# Reading the interface between a minibinder and MraZ

The surface this minibinder covers on the transcriptional regulator MraZ, from Opitutae, is built mostly of helices, with strands and loops filling in the rest. It offers leucines, phenylalanines and methionines to pack against, interspersed with charged and polar side chains.

The target sequence: MHKLFTLFLGSYFLDWWGKMGRSGGNWLTKELMGALKLGGFVGVKTHNVDDKGRLTIPSAWRPEVDSDDNVFLALPNPSGFITVYPPKMIAQLEEKISQISMGDVEAQEALTELMAMAHSFSCDKQGRINLNEELLGFAQIKKGAVLVGKLTTFSIYSEEVYEAMKAKGPSDPAKQAAVFKRFGL

The starting binder: SLTAAEVAKAFDELLEKTRVEHKKIMKENAGGGGFRKLLLDLEFDDILDAIKAMKKIMVAAHQ

Computed backbone of the complex, before any changes:
Amino acid sequence: MHKLFTLFLGSYFLDWWGKMGRSGGNWLTKELMGALKLGGFVGVKTHNVDDKGRLTIPSAWRPEVDSDDNVFLALPNPSGFITVYPPKMIAQLEEKISQISMGDVEAQEALTELMAMAHSFSCDKQGRINLNEELLGFAQIKKGAVLVGKLTTFSIYSEEVYEAMKAKGPSDPAKQAAVFKRFGL
Amino acid sequence: SLTAAEVAKAFDELLEKTRVEHKKIMKENAGGGGFRKLLLDLEFDDILDAIKAMKKIMVAAHQ
Repeated sequence: MHKLFTLFLGSYFLDWWGKMGRSGGNWLTKELMGALKLGGFVGVKTHNVDDKGRLTIPSAWRPEVDSDDNVFLALPNPSGFITVYPPKMIAQLEEKISQISMGDVEAQEALTELMAMAHSFSCDKQGRINLNEELLGFAQIKKGAVLVGKLTTFSIYSEEVYEAMKAKGPSDPAKQAAVFKRFGL
Repeated sequence: SLTAAEVAKAFDELLEKTRVEHKKIMKENAGGGGFRKLLLDLEFDDILDAIKAMKKIMVAAHQ
């Protein structure tokens, strides 16, 4: 079920971004790059995790080292990858969480479990982030990591999970085709 | 080529289809644990936020 959510829109983002770049959309790429000056995440990049658990991120995704923007929150995704939230999205996440009823015991216990897996970090001067062992283990990331821009967030996959997601494609090719047709793709 | 209004309508349809699919998935997972439900809701919100950001960009590109 959550795999369908991730595969549908995850595959859609990967295919959509790839087709936009490959189809000669330089004017469209320029429009996206202009809008992304405010912190959007675009593209796919593969990097190795070093012996200290550090991972280089794309230079376009790096904030100023000493700024308040240099804070990220990593959360697990049910499909076996990591989602990384920049400060604006952390604020929106906090607002969504604040709306969970104090009397909803099941949801409050779920939040406790989620926060136990959460990892906050900053990008260093060399453009590296440090992921904890728990999240690397959750995502099955041993050495190779695939970083995928998802515009408002970015995700970190193992090579195996990433390739498995791509190989399955969208769960409904007709829905994906219909969306692409509407945008002239 | 598409107009800005046609682009906006297409993205609004995608947003609506996404909300319908979310309701379907949550109904199918009604017996699941609270942690799984929370993660699905957060993922759904992330997807909606990304679609809204794409809509803003693409509408602006067609004005």

The binder has 63 residues in two helices, and the second helix makes most of the contacts. Each step below applies one or two swaps to the template, meaning the best design so far, and ranks the result against it. All structures and rankings are predictions about the interface, untested by experiment.

## N29S

What happens when an asparagine in the binder's first helix shrinks to serine?

The variant ranks about the same. Neither side chain keeps a steady hold on MraZ, which may be why one small polar residue can stand in for another. Binder L40 loses its contact with target H2 at no apparent cost, and the starting design remains the template.

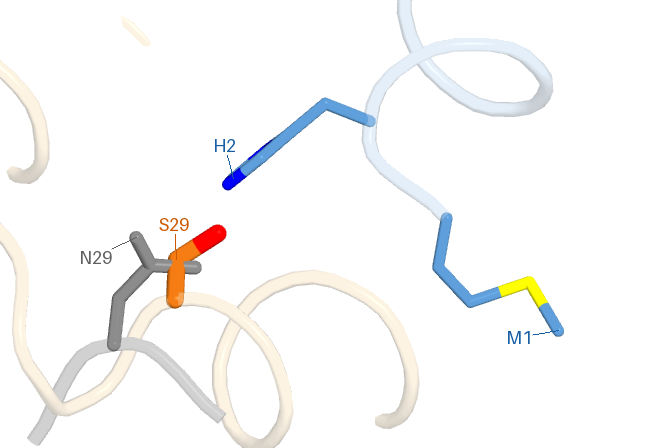
N29S near target M1 and H2, with the old side chain in gray, the new one in orange and target residues in blue. Each close-up shows one of several predicted models, with close polar atoms joined by dashes; the text goes by what most predictions agree on, which may be fewer bonds.

## H22Y/I47L

How does the binder fare with a tyrosine in the first helix and a differently branched side chain in the second?

Its rank hardly moves, so neither swap is kept. Binder H22 rests against target F5, whereas Y22 has no lasting partner. At position 47, leucine keeps the contact with target L9 and trades target F5 for F13, plausibly an even exchange of hydrophobic surface.

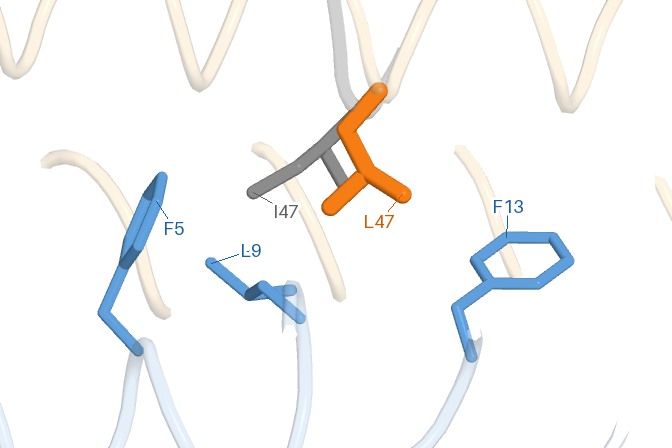
I47L beside target F5, L9 and F13.

## L42Y/D49Y

What do two tyrosines do to the second helix?

This pair ranks far worse and is dropped. In the template, binder L42 lies against target L93, while binder D49 touches target M89 and forms a salt bridge with target K96. The variant cannot be placed reliably on MraZ. Aromatic bulk may be hard to fit here, though the step cannot assign the damage to either ring.

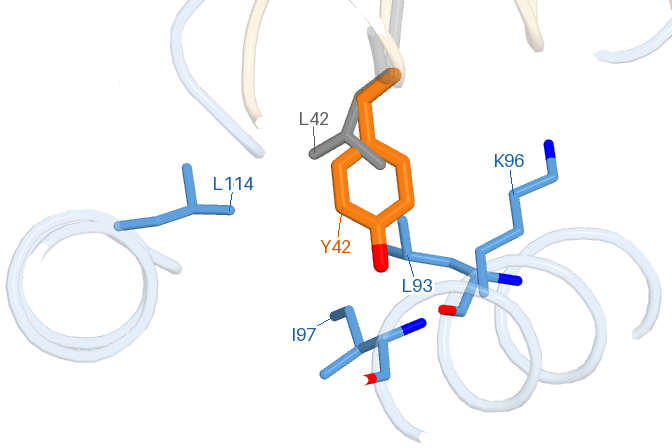
L42Y, overlaid on the earlier design's pose, with target L93, K96, I97 and L114.

## D46Q

Does it matter if an aspartate midway along the second helix becomes glutamine?

It does: the design ranks worse, and D46 stays. The aspartate nestles against target Y85 and hydrogen-bonds to it; with glutamine, the binder's placement becomes uncertain. Glutamine can form hydrogen bonds too, but it is longer and neutral, so the site probably favors a short carboxylate.

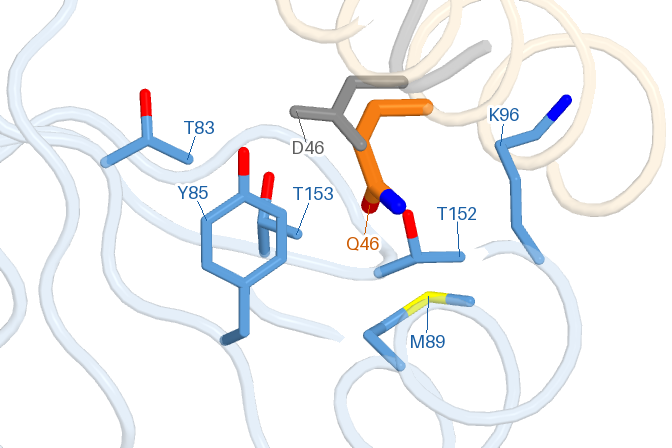
D46Q among target T83, Y85, M89 and K96.

## F44R

What follows when a phenylalanine in the second helix gives way to arginine?

The result ranks far better and becomes the template. Binder F44 leans on target F5, yet R44 has no consistent contact with MraZ. Elsewhere, binder F35 exchanges target A110 for M117, and binder L38 lets go of target L111. These contacts do not explain so large a gain. One possibility is that position 44 is exposed enough to suit a charged side chain.

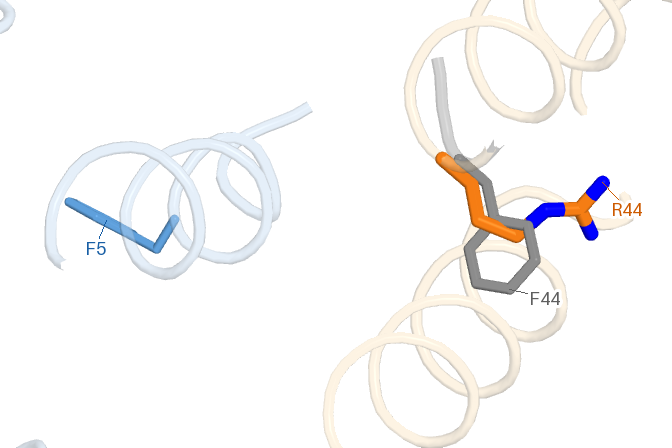
F44R next to target F5.

## E13Q/I57A

Suppose the first helix loses a charge while an isoleucine in the second is cut back to alanine: where does that leave the design?

It ranks far worse, with no dependable docking arrangement, and is set aside. Binder E13 has no steady partner in this template, while binder I57 meets target A35. Lost hydrophobic packing is a likely cause, but the two swaps are not tested apart.

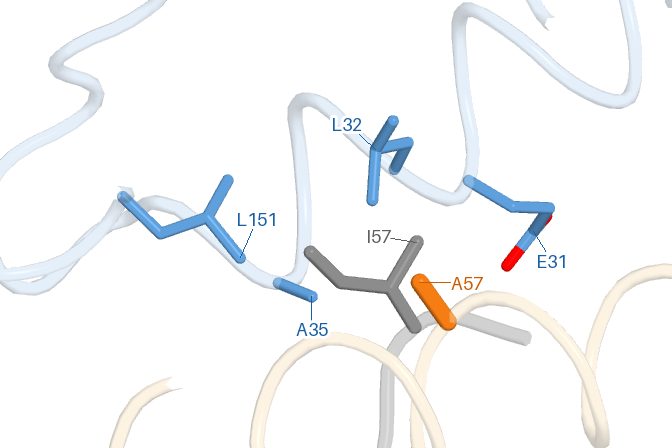
I57A with target E31, L32, A35 and L151.

## K17E

What does reversing a charge in the first helix do?

This swap ranks better and is carried forward alongside R44. Binder K17 only grazes target G184, and in the starting design it lies near the positive charge of target R182. E17 forms a salt bridge with that arginine, which suggests that complementary charge drives the gain. The binder also shifts, bringing its H62 against target G184.

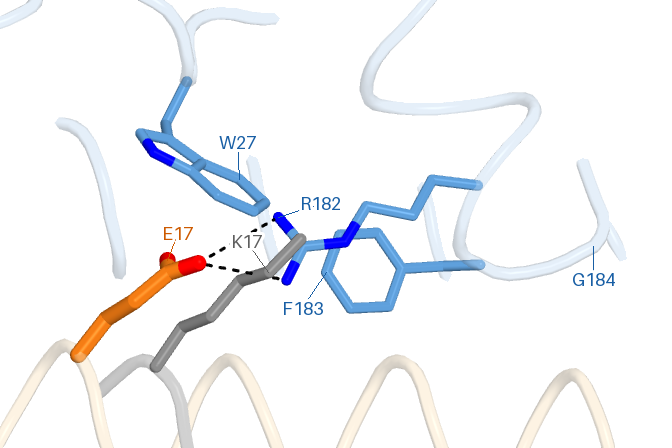
K17E near target W27, R182, F183 and G184.

## D46A/A50L

How does the second helix respond to a smaller side chain at one position and a larger one a turn later?

The combination ranks far worse and is discarded. Alanine cannot make the hydrogen bond that binder D46 offers target Y85, and leucine adds branched bulk where binder A50 just brushes target K150, L151 and T152. Either change could be responsible, and the modelled complex is too uncertain to show new contacts.

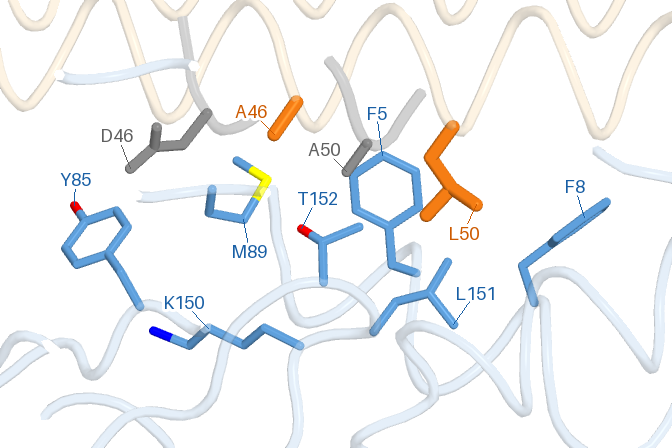
D46A and A50L with target Y85, M89, K150, L151 and T152.

## L39F

Which suits position 39 in the second helix, leucine or phenylalanine?

Phenylalanine ranks far worse, so leucine stays. Binder L39 sits against target P78, while the ring reaches target P76, N77, P78 and L114. Nearby, binder L38 regains target L111 and binder F35 loses target M117. The ring may disturb its neighbors, but the contacts give no clear reason for so steep a fall. Touching more of the target need not improve a design.

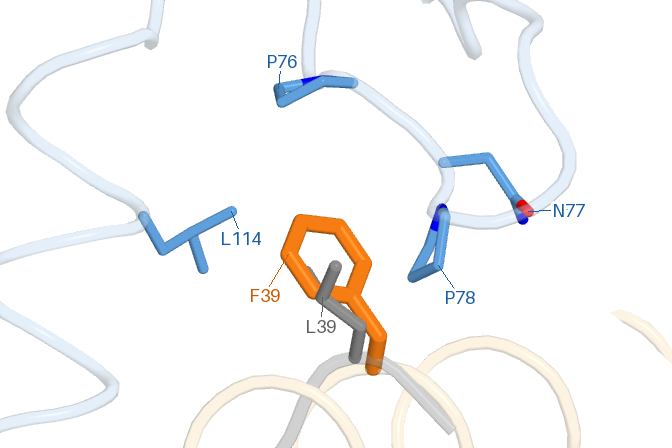
L39F against target P76, N77, P78 and L114.

## G32S/A50E

What comes of a serine in the connecting loop and a glutamate in the second helix?

Together they rank better, and both join the template. Position 32 has no regular contact before or after. Where A50 scarcely reaches the surface, E50 lies along target L9 and K150, and binder E43 gains a hydrogen bond to target S79. Glutamate's length and its charge near a lysine may help, although a contribution from the serine cannot be excluded.

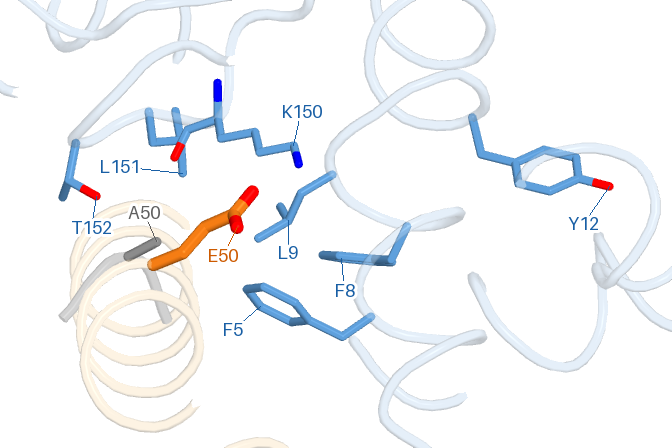
A50E among target F8, L9, K150 and L151.

## E17I

How does a branched hydrophobic residue compare with glutamate at position 17?

Isoleucine ranks worse and is not adopted. The salt bridge to target R182 is replaced by a glancing touch on target V179. As the binder shifts, its L2 takes over from its L14 against target F183, and its M58 and H62 lose contacts with the target's C-terminal end. The charge pair seems to help set the binder's position.

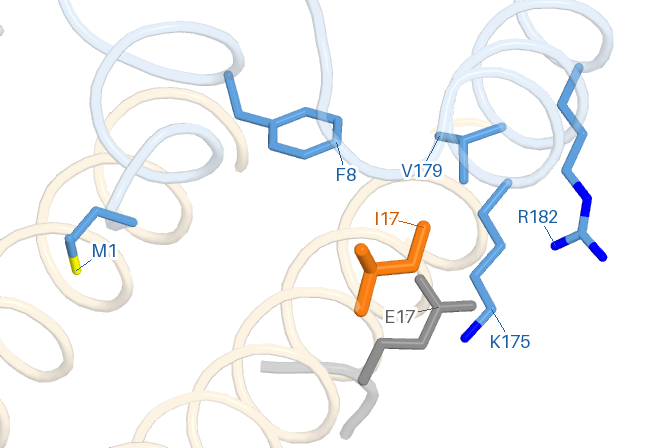
E17I near target K175, V179 and R182.

## A60Y

Does a large aromatic residue near the binder's C terminus change anything?

The two designs rank roughly level, and the template keeps alanine. Y60 settles against target E31, which A60 only skims, and binder I57 adds a contact with target L32. This edge of the interface appears to have room for a ring without rewarding it.

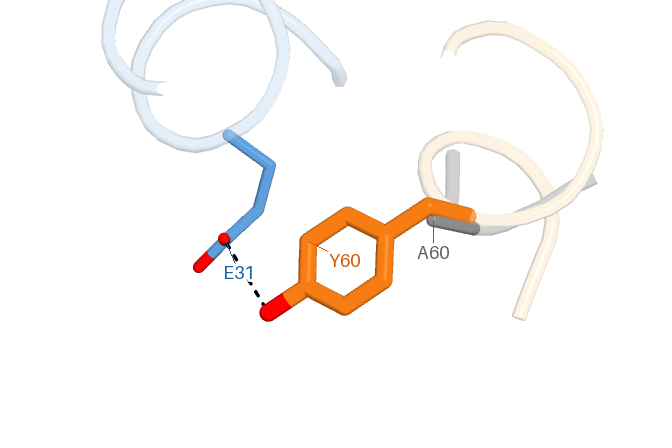
A60Y beside target E31.

## E17V

And if position 17 takes the smaller valine?

That variant ranks worse, leaving E17 in place. Valine touches target K175 but has no charge to pair with target R182. Binder L2 picks up target R182 and F183, while binder M58 and H62 lose target L185 and G184, respectively. As with isoleucine, the new packing apparently fails to make up for what is lost.

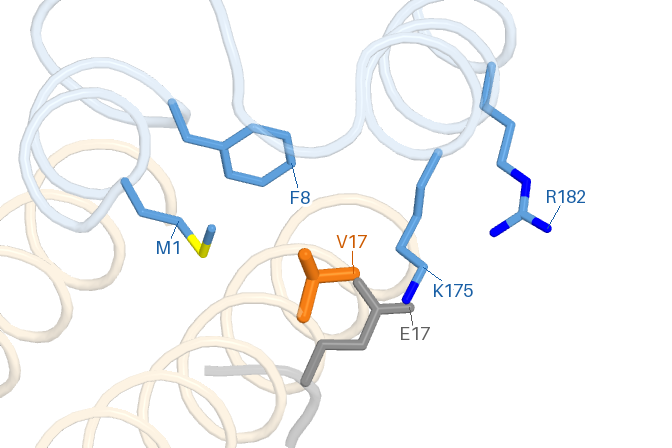
E17V with target K175 and R182.

## E17A/L42M

Where does a design land with alanine at 17 in the first helix and methionine at 42 in the second?

It ranks far worse, and neither swap is retained. A17 finds no stable partner, so the bridge to target R182 is gone. M42 keeps leucine's contact with target L93 and adds target L114, but the binder shifts and its E43 loses the hydrogen bond to target S79. The missing glutamate probably accounts for some of the drop; methionine's share is unknown.

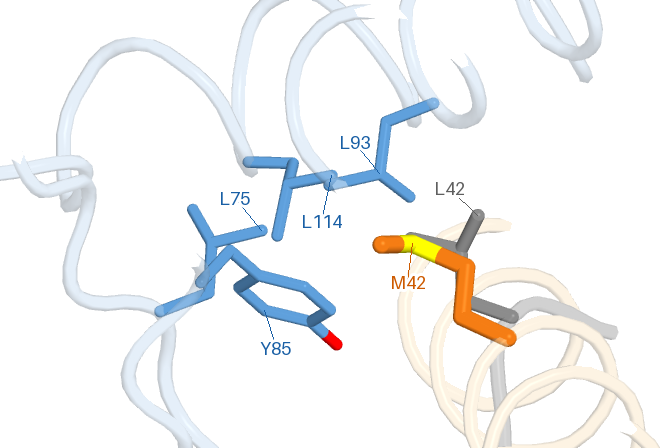
L42M among target L75, Y85, L93 and L114.

## R36V/I57N

What if one end of the second helix trades arginine for valine and the other trades isoleucine for asparagine?

The pair ranks far worse, with no trustworthy placement on MraZ, so the template stands. Binder R36 makes only faint contact with target P78, whereas binder I57 fits against target A35 and L151. A polar amide would suit that greasy patch poorly. Both steps that remove I57 fare badly, though each carries a second swap.

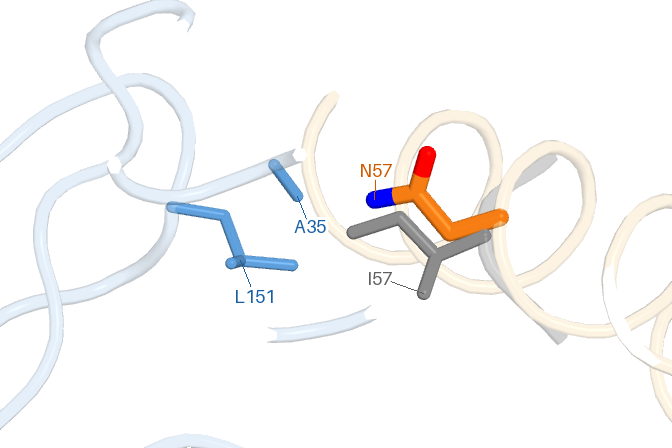
I57N, overlaid on the earlier design's pose, with target A35 and L151.

## D49N

What is the effect of removing the charge at position 49 while keeping its shape?

The ranking is essentially unchanged, and the template retains aspartate. N49 gives up the salt bridge to target K96 and only lightly touches target M89, Q92 and T152, while binder L42 gains target K96 and L114. This bridge looks dispensable, perhaps because binder D45 also pairs with that lysine.

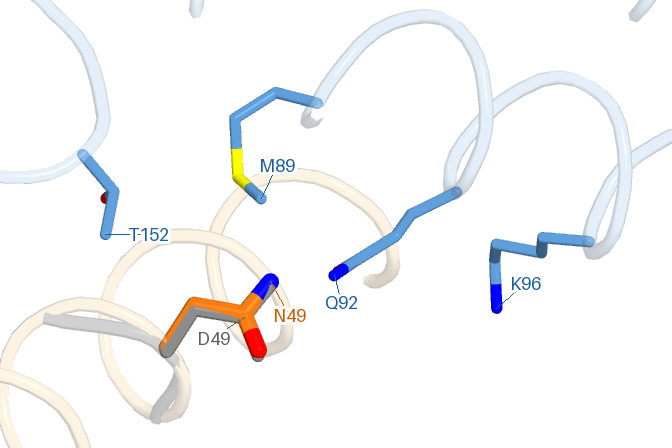
D49N near target M89, Q92, K96 and T152.

## A61L

How does leucine do in place of alanine at the tip of the second helix?

It ranks on a par with the template and is not taken up. Binder A61 contacts target W27 and E31; leucine contacts target E31 and L32. Meanwhile, target L9 loses binder E50 and gains binder L14. The packing seems to be rearranged with little net effect.

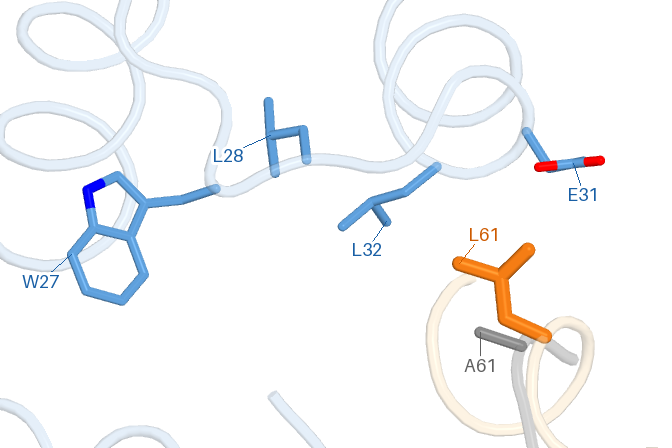
A61L with target W27, L28, E31 and L32.

## F11Y/F35L

What happens when one phenylalanine in each helix is replaced?

The design ranks about even, so the template is unchanged. Binder F11 touches target F8 and F183, while Y11 touches target L9 and F183 and hydrogen-bonds to the latter's backbone. Binder L35 holds on to target E113 and L114 but loses M117. Gains and losses may cancel, or both swaps may simply be tolerated.

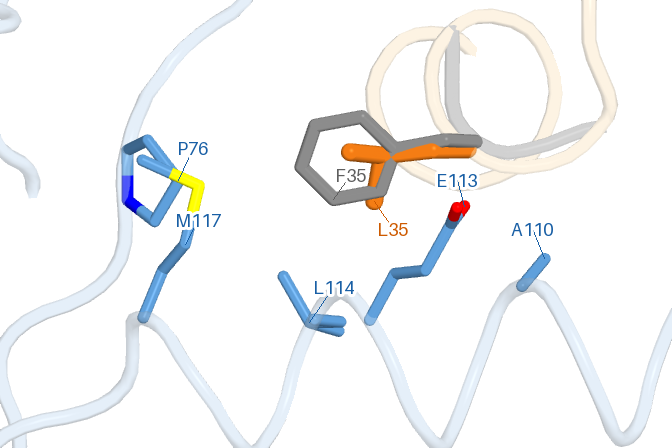
F35L beside target E113, L114 and M117.

## What MraZ wants from a binder

The best design overall carries K17E/G32S/F44R/A50E. It ranks far better than the start, and its interface is predicted with confidence.

Its sequence: SLTAAEVAKAFDELLEETRVEHKKIMKENAGSGGFRKLLLDLERDDILDEIKAMKKIMVAAHQ

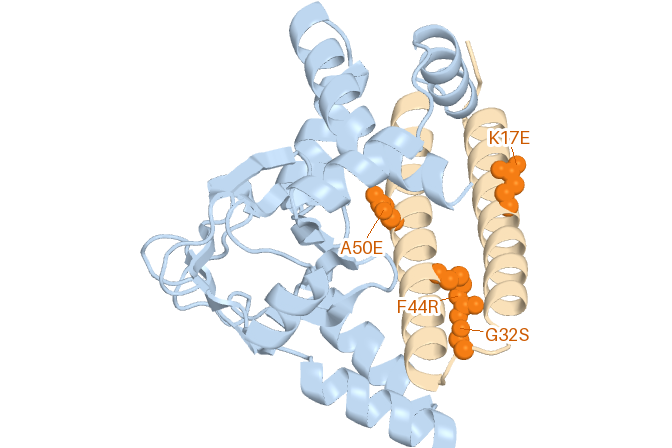
The whole final complex, with the target in pale blue, the binder in pale orange and side chains that differ from the start as orange spheres.

The predictions favor a hydrophobic face along the binder's second helix. F35 and L38 cover the area around target L114, L39 meets target P76 and P78, and L42 meets target L93. Farther along, binder M54 and I57 share target L151. Size appears to matter: leucine is much preferred to phenylalanine at 39, and paired swaps suggest avoiding small or polar residues at 57 and treating changes at 42 with caution.

Around that face, the predictions favor well-placed acids: aspartate at 46 for target Y85, and glutamate at 17 for target R182, where lysine and hydrophobic residues rank worse. Glutamate at 50, beside target K150, is favored in combination with serine at 32. Position 44 does far better with arginine than with phenylalanine, despite the lost contact. The charge at 49 appears optional, and extra bulk at 60 or 61 brings no predicted benefit.